The target is the HPr component of a Lachnospiraceae phosphotransferase system (PTS), a small phosphocarrier protein. The binding site spans helices, strands and the adjoining loops.

Target sequence: MKFRIKLMSAKDAEEFVRIASSYDYDIDLKSGIAYLDAKSLLGVISCGVKREMEVICQDADKTFFNRVKKFAIA

Starting antibody Fv: VH: QVQLVQSGAEVKKPGASVKVSCKASGYTFTNIPIHWVRQAPGQGLEWMGYIVEDLDYTKYAQNFQDRVTMTRDTSISTAYMELSRLRSDDTAVYYCARDNYEPPLTVIMDYWGQGTTVTVSS VL: DIVMSQSPSSLSASVGDRVTITCKSSQSLSSSGSRYDYLAWYQQKPGKSPKLLIYWADTLESGVPDRFSGSGSGTDFTLTISSLQPEDFATYYCQQLRYDFTFGQGTKLEIK

Predicted complex (target, then binder):
């Protein structure tokens, strides 16, 4: 499953990482050739704020997507 | 060469505050987090928190949340740690360390300052 | 609150010995399906700053001699020095890098 997001602040990053950390499967964030662990708060804050990123995960029921869709972009 | 140079030793009385500086050189001082770590005499390392300068974002260890403030001045490539309401058990060497974060996610404290000795005594 | 427990607290060894130091975390340091374990090892000599040896549990930092190695995953990790040199007598710390960056209590390695 893939969708695009943009986190506009450190607060957005904190919320996104908190939600992502509640899931057992891997959640990756891709920006160009670079990958971030969506469960790493320091990584997402340092490298992922104000940047369009692609979320890559196994979310068959879309439960993760529905919890983070406020960060999703078209 | 990457260097982190810290301010000199401090002697303080209980109840005072101390502000330690950490001047960075040899790399671009933007978006690279600075951690603060302390070590009491004969004891292990204790993580205190970090600052991400471009976002003015800080995260503090729970034990220090009420007493620590981390700031920076990007115009002089310097990070600061201030610890208030000092007690004798705050006597320690205080280190700054650079987080050389590069995707894929690694948190690497690869460069450390020389340490600043803070002594709190009556 | 991740607790990092090192073992032993201290040991004595001779030059040329093979030494192992263990580190256990109270929680897994890998995400489900992650390729990496978020654990680092440091060396510290008296009066000096810590020096990074290993990150991702098993990746050697640039400039660190290859007699140092790291292994383990999840909650159980090991630092090995294959043949001790005089300069290796120091205190060694593990650190978890996944949550609040807590350190183990340290292992003091002394000359016998």
């Amino acid at each position: 499953m893939k969708f695009r997001i943009k986190l506009m602040s450190a607060k957005d990053a904190e919320e996104f990482v908190r939600i992502a950390s509640s899931y057992d499967y891997d959640i990756d964030l891709k920006s160009g050739i670079a990958y971030l662990d969506a469960k790493s708060l320091l990584g997402v804050i340092s490298c992922g704020v104000k940047r369009e990123m692609e979320v890559i995960c196994q979310d068959a029921d879309k439960t993760f997507f529905n919890r983070v869709k406020k960060f999703a972009i078209a | 060469q990457v260097q982190l140079v810290q301010s000199g030793a401090e002697v303080k009385k209980p109840g005072a505050s101390v502000k330690v500086s950490c001047k960075a050189s040899g790399y671009t001082f933007t978006n690279i987090p600075i951690h603060w770590v302390r070590q009491a005499p004969g004891q292990g390392l204790e993580w205190m928190g970090y600052i991400v300068e471009d976002l003015d974002y800080t995260k503090y260890a729970q034990n220090f949340q009420d007493r620590v403030t981390m700031t920076r001045d990007t115009s002089i490539s310097t990070a600061y740690m201030e610890l208030s309401r000092l007690r004798s058990d705050d006597t320690a060497v205080y280190y700054c360390a650079r987080d050389n974060y590069e995707p894929p996610l690694t948190v690497i404290m690869d460069y450390w300052g020389q340490g600043t000795t803070v002594t709190v005594s009556s | 609150d991740i607790v990092m427990s090192q073992s032993p607290s201290s040991l004595s060894a001779s030059v040329g010995d093979r030494v192992t130091i263990t580190c256990k975390s109270s929680q897994s340091l890998s995400s489900s399906g992650s390729r990496y374990d978020y654990l680092a090892w440091y060396q510290q000599k008296p009066g000096k700053s810590p020096k990074l040896l290993i990150y991702w549990a098993d990746t050697l930092e640039s400039g660190v001699p290859d007699r140092f190695s790291g292994s383990g995953s999840g909650t159980d990790f090991t630092l090995t020095i294959s043949s001790l040199q005089p300069e290796d007598f120091a205190t060694y710390y593990c650190q978890q890098l996944r949550y609040d960056f807590t350190f183990g209590q340290g292992t003091k390695l002394e000359i016998k």

Residues are numbered sequentially along each chain. All structures and binding effects described here are computed, and none is measured. Each variant is compared with the parent sequence, the best design up to that point.

## Variant 1: light-chain S31E

With light-chain S31E, the predicted association with the target seems to hold. The serine only grazes target D26, D37 and K39. The variant has no reliable pose, so the glutamate's contacts are unknown, and the substitution is not kept.

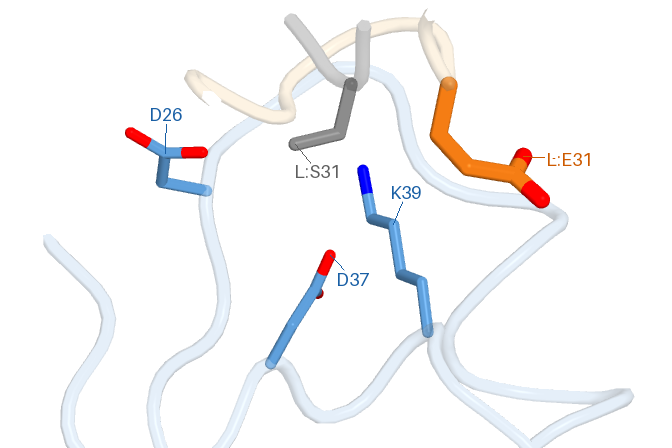
Light-chain S31E near target D26, D37 and K39, with the old side chain gray, the new one orange and target residues blue. Throughout, dashed lines are the polar contacts of just the one model drawn; the description keeps to bonds found in a majority of the models.

## Variant 2: heavy-chain Y101G

Predicted binding improves after heavy-chain Y101G. The CDR-H3 tyrosine lies against target L36, G43 and C47, whereas glycine only brushes C47. Heavy-chain P103 gains contact with C47, suggesting that removing the ring lets the loop settle more favorably. The substitution is carried forward.

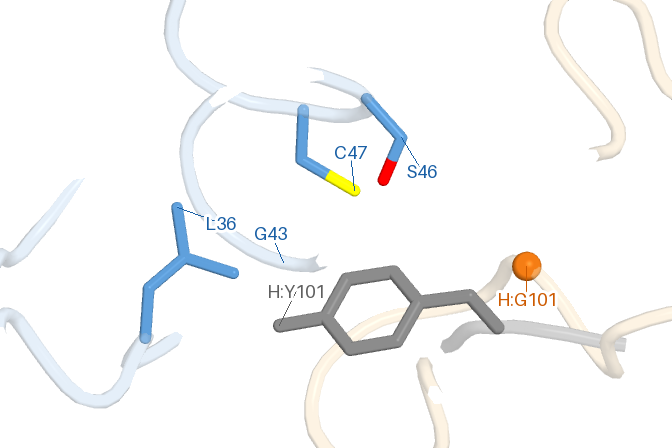
Heavy-chain Y101G with target L36, G43, S46 and C47.

## Variant 3: heavy-chain P33Q and light-chain R98Q

Once heavy-chain P33Q and light-chain R98Q are introduced, the modelled interaction weakens sharply. In the parent sequence, the proline rests on target L42 and the arginine just reaches target K39. Losing the proline's nonpolar contact is a plausible cause, but the variant's pose is uncertain and the two effects cannot be separated. Neither substitution is kept.

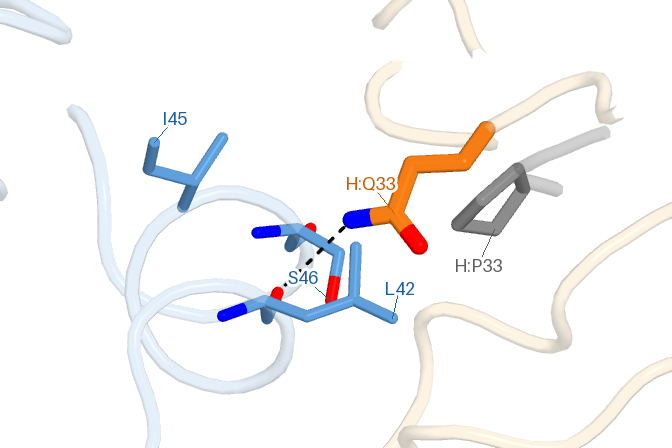
Heavy-chain P33Q with target L42, I45 and S46.

## Variant 4: heavy-chain V52P

The heavy-chain V52P variant's computed affinity is lower than that of the parent sequence. The CDR-H2 valine lightly contacts target L42 and I45, and proline keeps only the latter. The pose shifts: heavy-chain W47 and K59 meet target L42 in place of heavy-chain P33, and heavy-chain P103 leaves target L36 and C47. A new hydrogen bond from heavy-chain D99 to target S46 apparently fails to compensate, and valine stays.

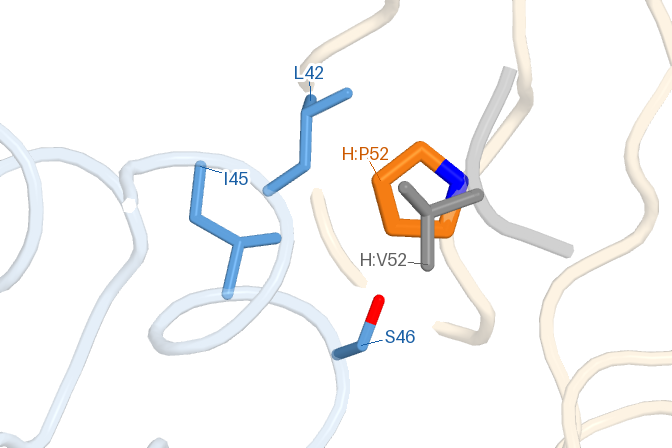
Heavy-chain V52P with target L42, I45 and S46.

## Variant 5: heavy-chain V107N

Carrying heavy-chain V107N, the binder is expected to attach more firmly. Asparagine preserves the valine's packing against target L42 and adds a hydrogen bond to target S40, while light-chain S32 gains contact with target D37. A small amide probably suits this boundary between polar and nonpolar surface. The substitution joins the parent sequence.

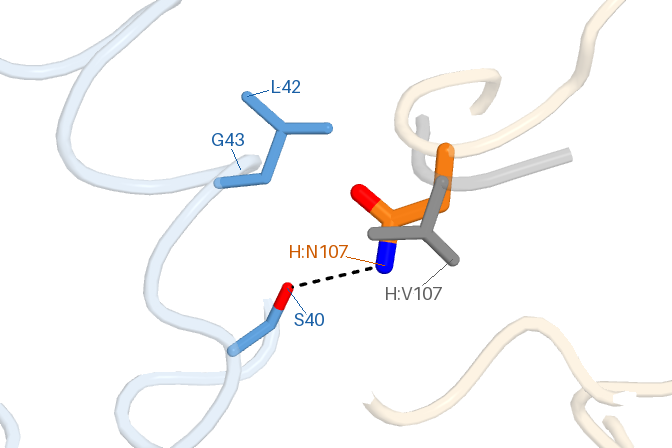
Heavy-chain V107N with target S40, L42 and G43.

## Variant 6: heavy-chain V52W

Relative to the parent sequence, heavy-chain V52W greatly weakens the predicted association. Valine sits against target I45, where the much larger indole may not fit, although there is no dependable pose to confirm this. Valine is retained.

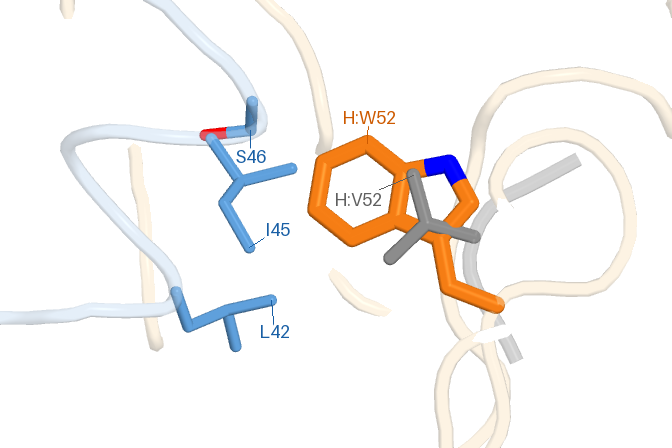
Heavy-chain V52W with target L42, I45 and S46.

## Variant 7: light-chain Y38V

With light-chain Y38V, the modelled association deteriorates severely. The CDR-L1 tyrosine forms a hydrogen bond with target D37, which a short, nonpolar side chain cannot supply. That loss may explain the result, though the variant cannot be placed with confidence. Tyrosine stays.

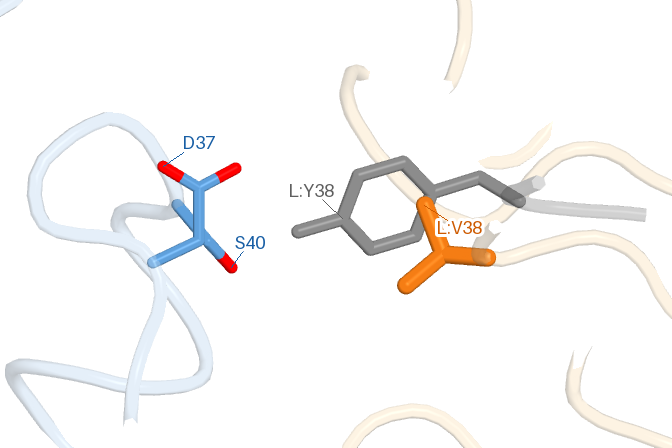
Light-chain Y38V with target D37 and S40.

## Variant 8: light-chain S34G and Y99D

Computed binding improves after light-chain S34G and Y99D. Neither position, in CDR-L1 and CDR-L3 respectively, contacts the target consistently in the parent sequence or the variant. The contacts therefore do not explain the gain, and neither substitution can be credited alone. Both are carried forward.

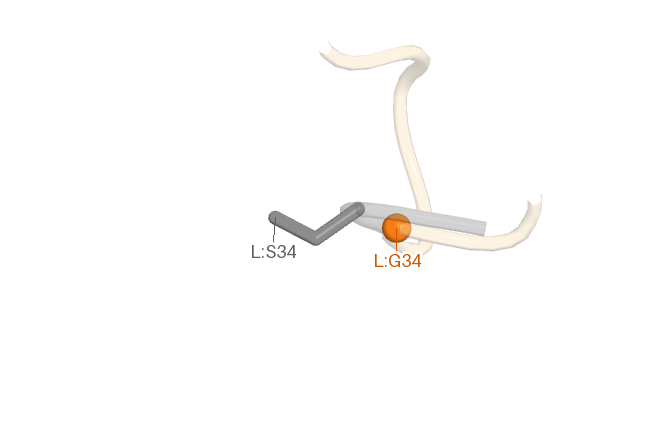
Light-chain S34G, with no target residue close enough to be drawn.

## Variant 9: heavy-chain P104S

Once heavy-chain P104S is introduced, the predicted interaction persists essentially unaltered. The proline skims target A34 and Y35, while serine makes no lasting contact. Heavy-chain N107 loses a hydrogen bond to the backbone of target G43, apparently at little cost. The parent sequence is unchanged.

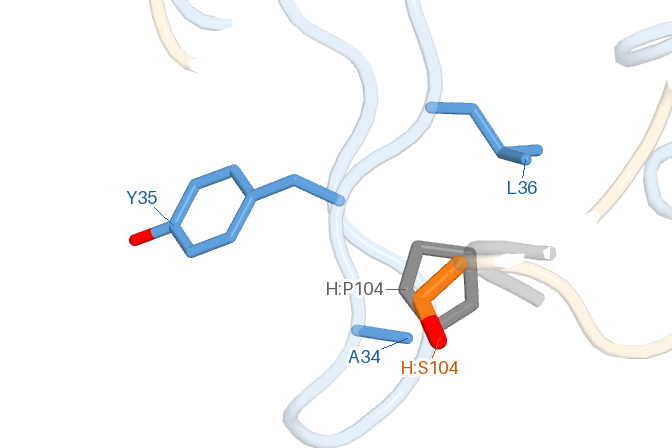
Heavy-chain P104S with target A34, Y35 and L36.

## Variant 10: light-chain G33N

The light-chain G33N variant's predicted affinity is lower than that of the parent sequence. Glycine hydrogen-bonds through its backbone to target D26, whereas asparagine bonds to target D28 and lies against D37. Neighboring light-chain S32 trades its packing on target D26 and D37 for K39. The added side chain seems to disturb the fit of CDR-L1, and glycine is retained.

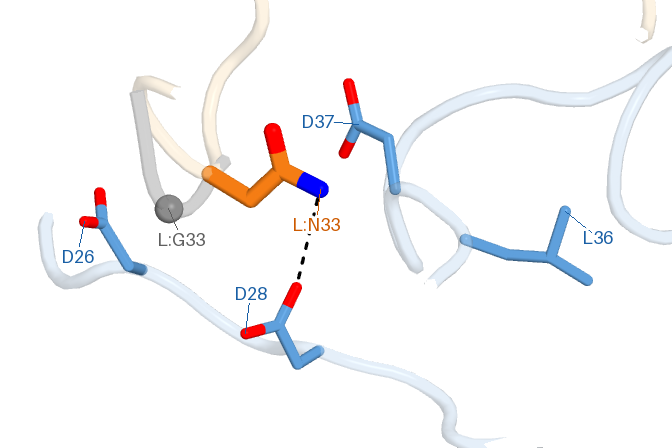
Light-chain G33N with target D26, D28, L36 and D37.

## Variant 11: heavy-chain V52A

Carrying heavy-chain V52A, the binder is expected to attach far less firmly. Alanine scarcely reaches target I45, which valine packs against, and light-chain S32 loses its contact with target D26 and its hydrogen bond to D37. Together with the proline and tryptophan results, this suggests a need for a medium-sized, branched side chain. The substitution is dropped.

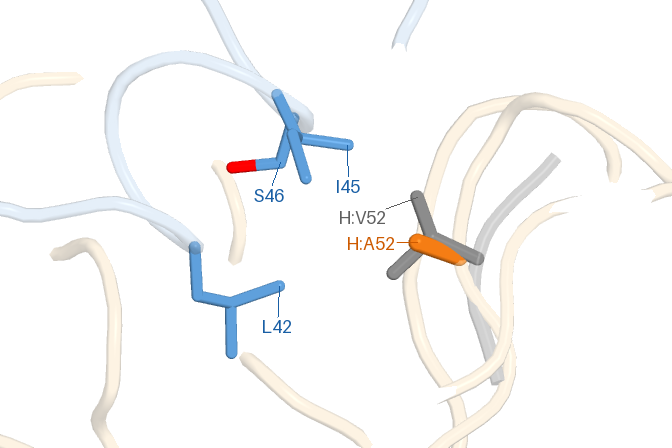
Heavy-chain V52A with target L42, I45 and S46.

## Variant 12: heavy-chain Y50L

Relative to the parent sequence, heavy-chain Y50L greatly weakens the computed association. Both side chains meet target L42, so the local contacts do not explain the drop, though a broad ring may cover that residue better. Light-chain S32 again loses its packing on target D26 and its hydrogen bond to D37. Tyrosine stays.

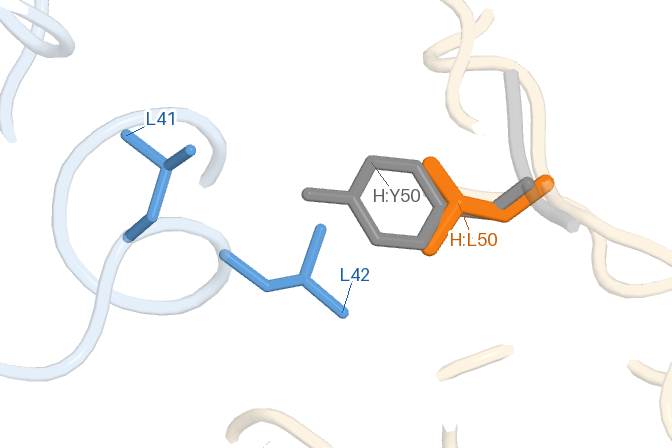
Heavy-chain Y50L with target L41 and L42.

## Variant 13: heavy-chain N31T and light-chain Y38H

With heavy-chain N31T and light-chain Y38H, the predicted association deteriorates sharply. Threonine turns a marginal contact with target S46 into a hydrogen bond to its backbone. Histidine keeps the tyrosine's hydrogen bond to target D37, and light-chain R98 gains a salt bridge there, but light-chain positions 32 and 38 both stop packing against D37. The lost packing may outweigh the new polar contacts, although neither substitution is tested alone. Both are discarded.

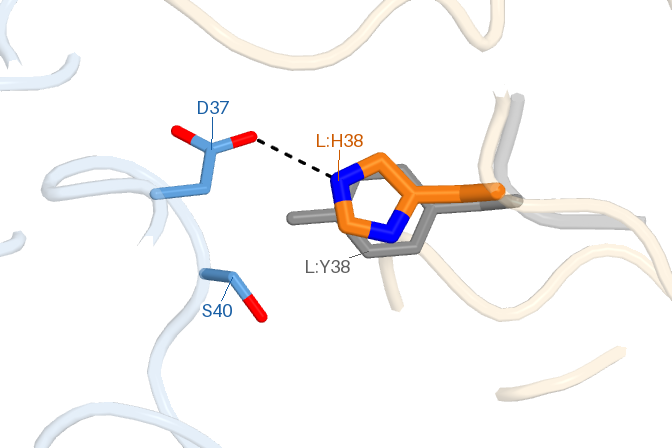
Light-chain Y38H with target D37 and S40.

## Variant 14: heavy-chain I32H

Modelled binding improves after heavy-chain I32H. Neither residue at this CDR-H1 position makes a stable target contact. Heavy-chain V52 gains contact with target S46, while heavy-chain T106 leaves target C47 and heavy-chain N107 loses its bond to the target G43 backbone. The effect is presumably indirect, and these mixed changes do not clearly explain it. The substitution is carried forward.

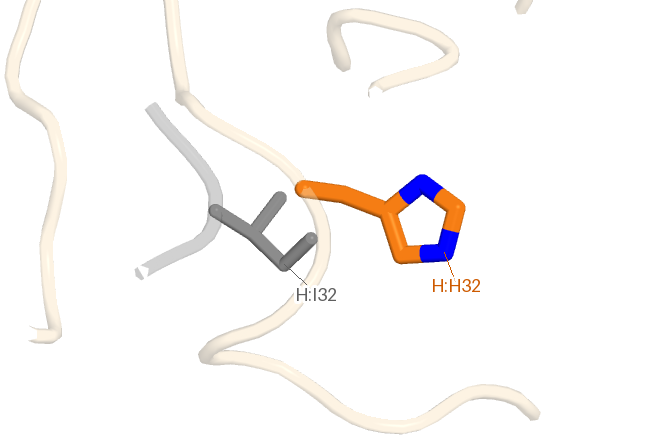
Heavy-chain I32H, with no target residue near enough to be shown.

## Variant 15: heavy-chain N107H and light-chain F101Q

Once heavy-chain N107H and light-chain F101Q are introduced, the predicted interaction weakens greatly. Histidine keeps the asparagine's contacts with target S40 and L42, but glutamine gives up most of the phenylalanine's packing on L42. Light-chain Y38 also loses packing against target D37, while light-chain D99 gains hydrogen bonds to the backbone of target L41 and L42. Reduced nonpolar cover of L42 is one possible cause, but either substitution could contribute, and neither is kept.

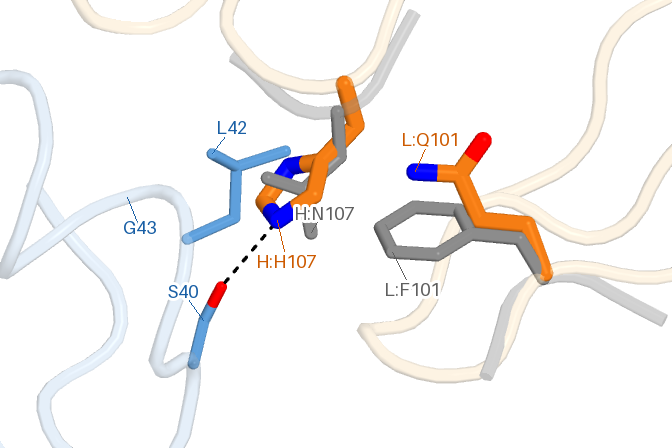
Heavy-chain N107H and light-chain F101Q with target S40, L42 and G43.

## Variant 16: heavy-chain Y50L

Repeated on the parent sequence that now includes heavy-chain H32, heavy-chain Y50L gives a far lower computed affinity. Leucine still meets target L42, as heavy-chain K59 now does. However, heavy-chain P33 leaves L42, heavy-chain V52 leaves target S46, and heavy-chain Y57 loses its hydrogen bond to target E14. The tyrosine may help position the surrounding interface, and it is retained.

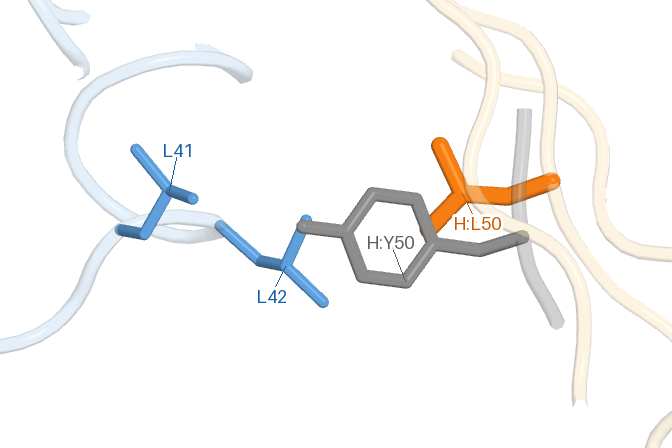
Heavy-chain Y50L with target L41 and L42.

## Final design and target preferences

The best design carries heavy-chain I32H, Y101G and V107N with light-chain S34G and Y99D. It is predicted to bind far better than the starting sequence, and its interface is modelled with confidence.

Final sequence: VH: QVQLVQSGAEVKKPGASVKVSCKASGYTFTNHPIHWVRQAPGQGLEWMGYIVEDLDYTKYAQNFQDRVTMTRDTSISTAYMELSRLRSDDTAVYYCARDNGEPPLTNIMDYWGQGTTVTVSS VL: DIVMSQSPSSLSASVGDRVTITCKSSQSLSSSGGRYDYLAWYQQKPGKSPKLLIYWADTLESGVPDRFSGSGSGTDFTLTISSLQPEDFATYYCQQLRDDFTFGQGTKLEIK

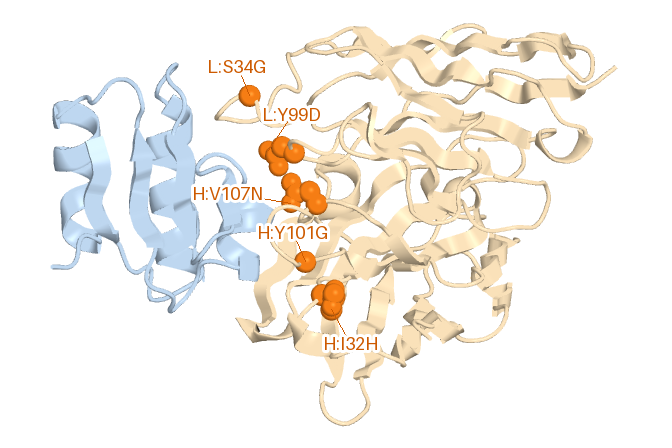
The whole final complex, with the target pale blue, the binder pale orange and side chains that differ from the start as orange spheres.

The predictions favor close nonpolar packing around target L42 and I45. Heavy-chain P33 and the aromatic rings of heavy-chain Y50 and light-chain F101 surround L42. Heavy-chain V52, L55 and Y57 cover I45, with Y57 also hydrogen-bonding to target E14. In heavy-chain CDR-H3, the preferred arrangement has glycine at 101, P103 against target L36 and C47, and a small amide at 107 that reaches target S40.

On the target's acidic patch, the models favor polar contacts from light-chain CDR-L1: the G33 backbone bonds to target D26, R35 forms a salt bridge with target D28, and S32 and Y38 both pack and hydrogen-bond at target D37.

The predictions argue against alanine, proline or tryptophan at heavy-chain 52, aliphatic replacements for heavy-chain Y50 or light-chain Y38, and asparagine at light-chain 33. They favor a new hydrogen bond where existing packing is preserved, and disfavor variants that trade packing away for one.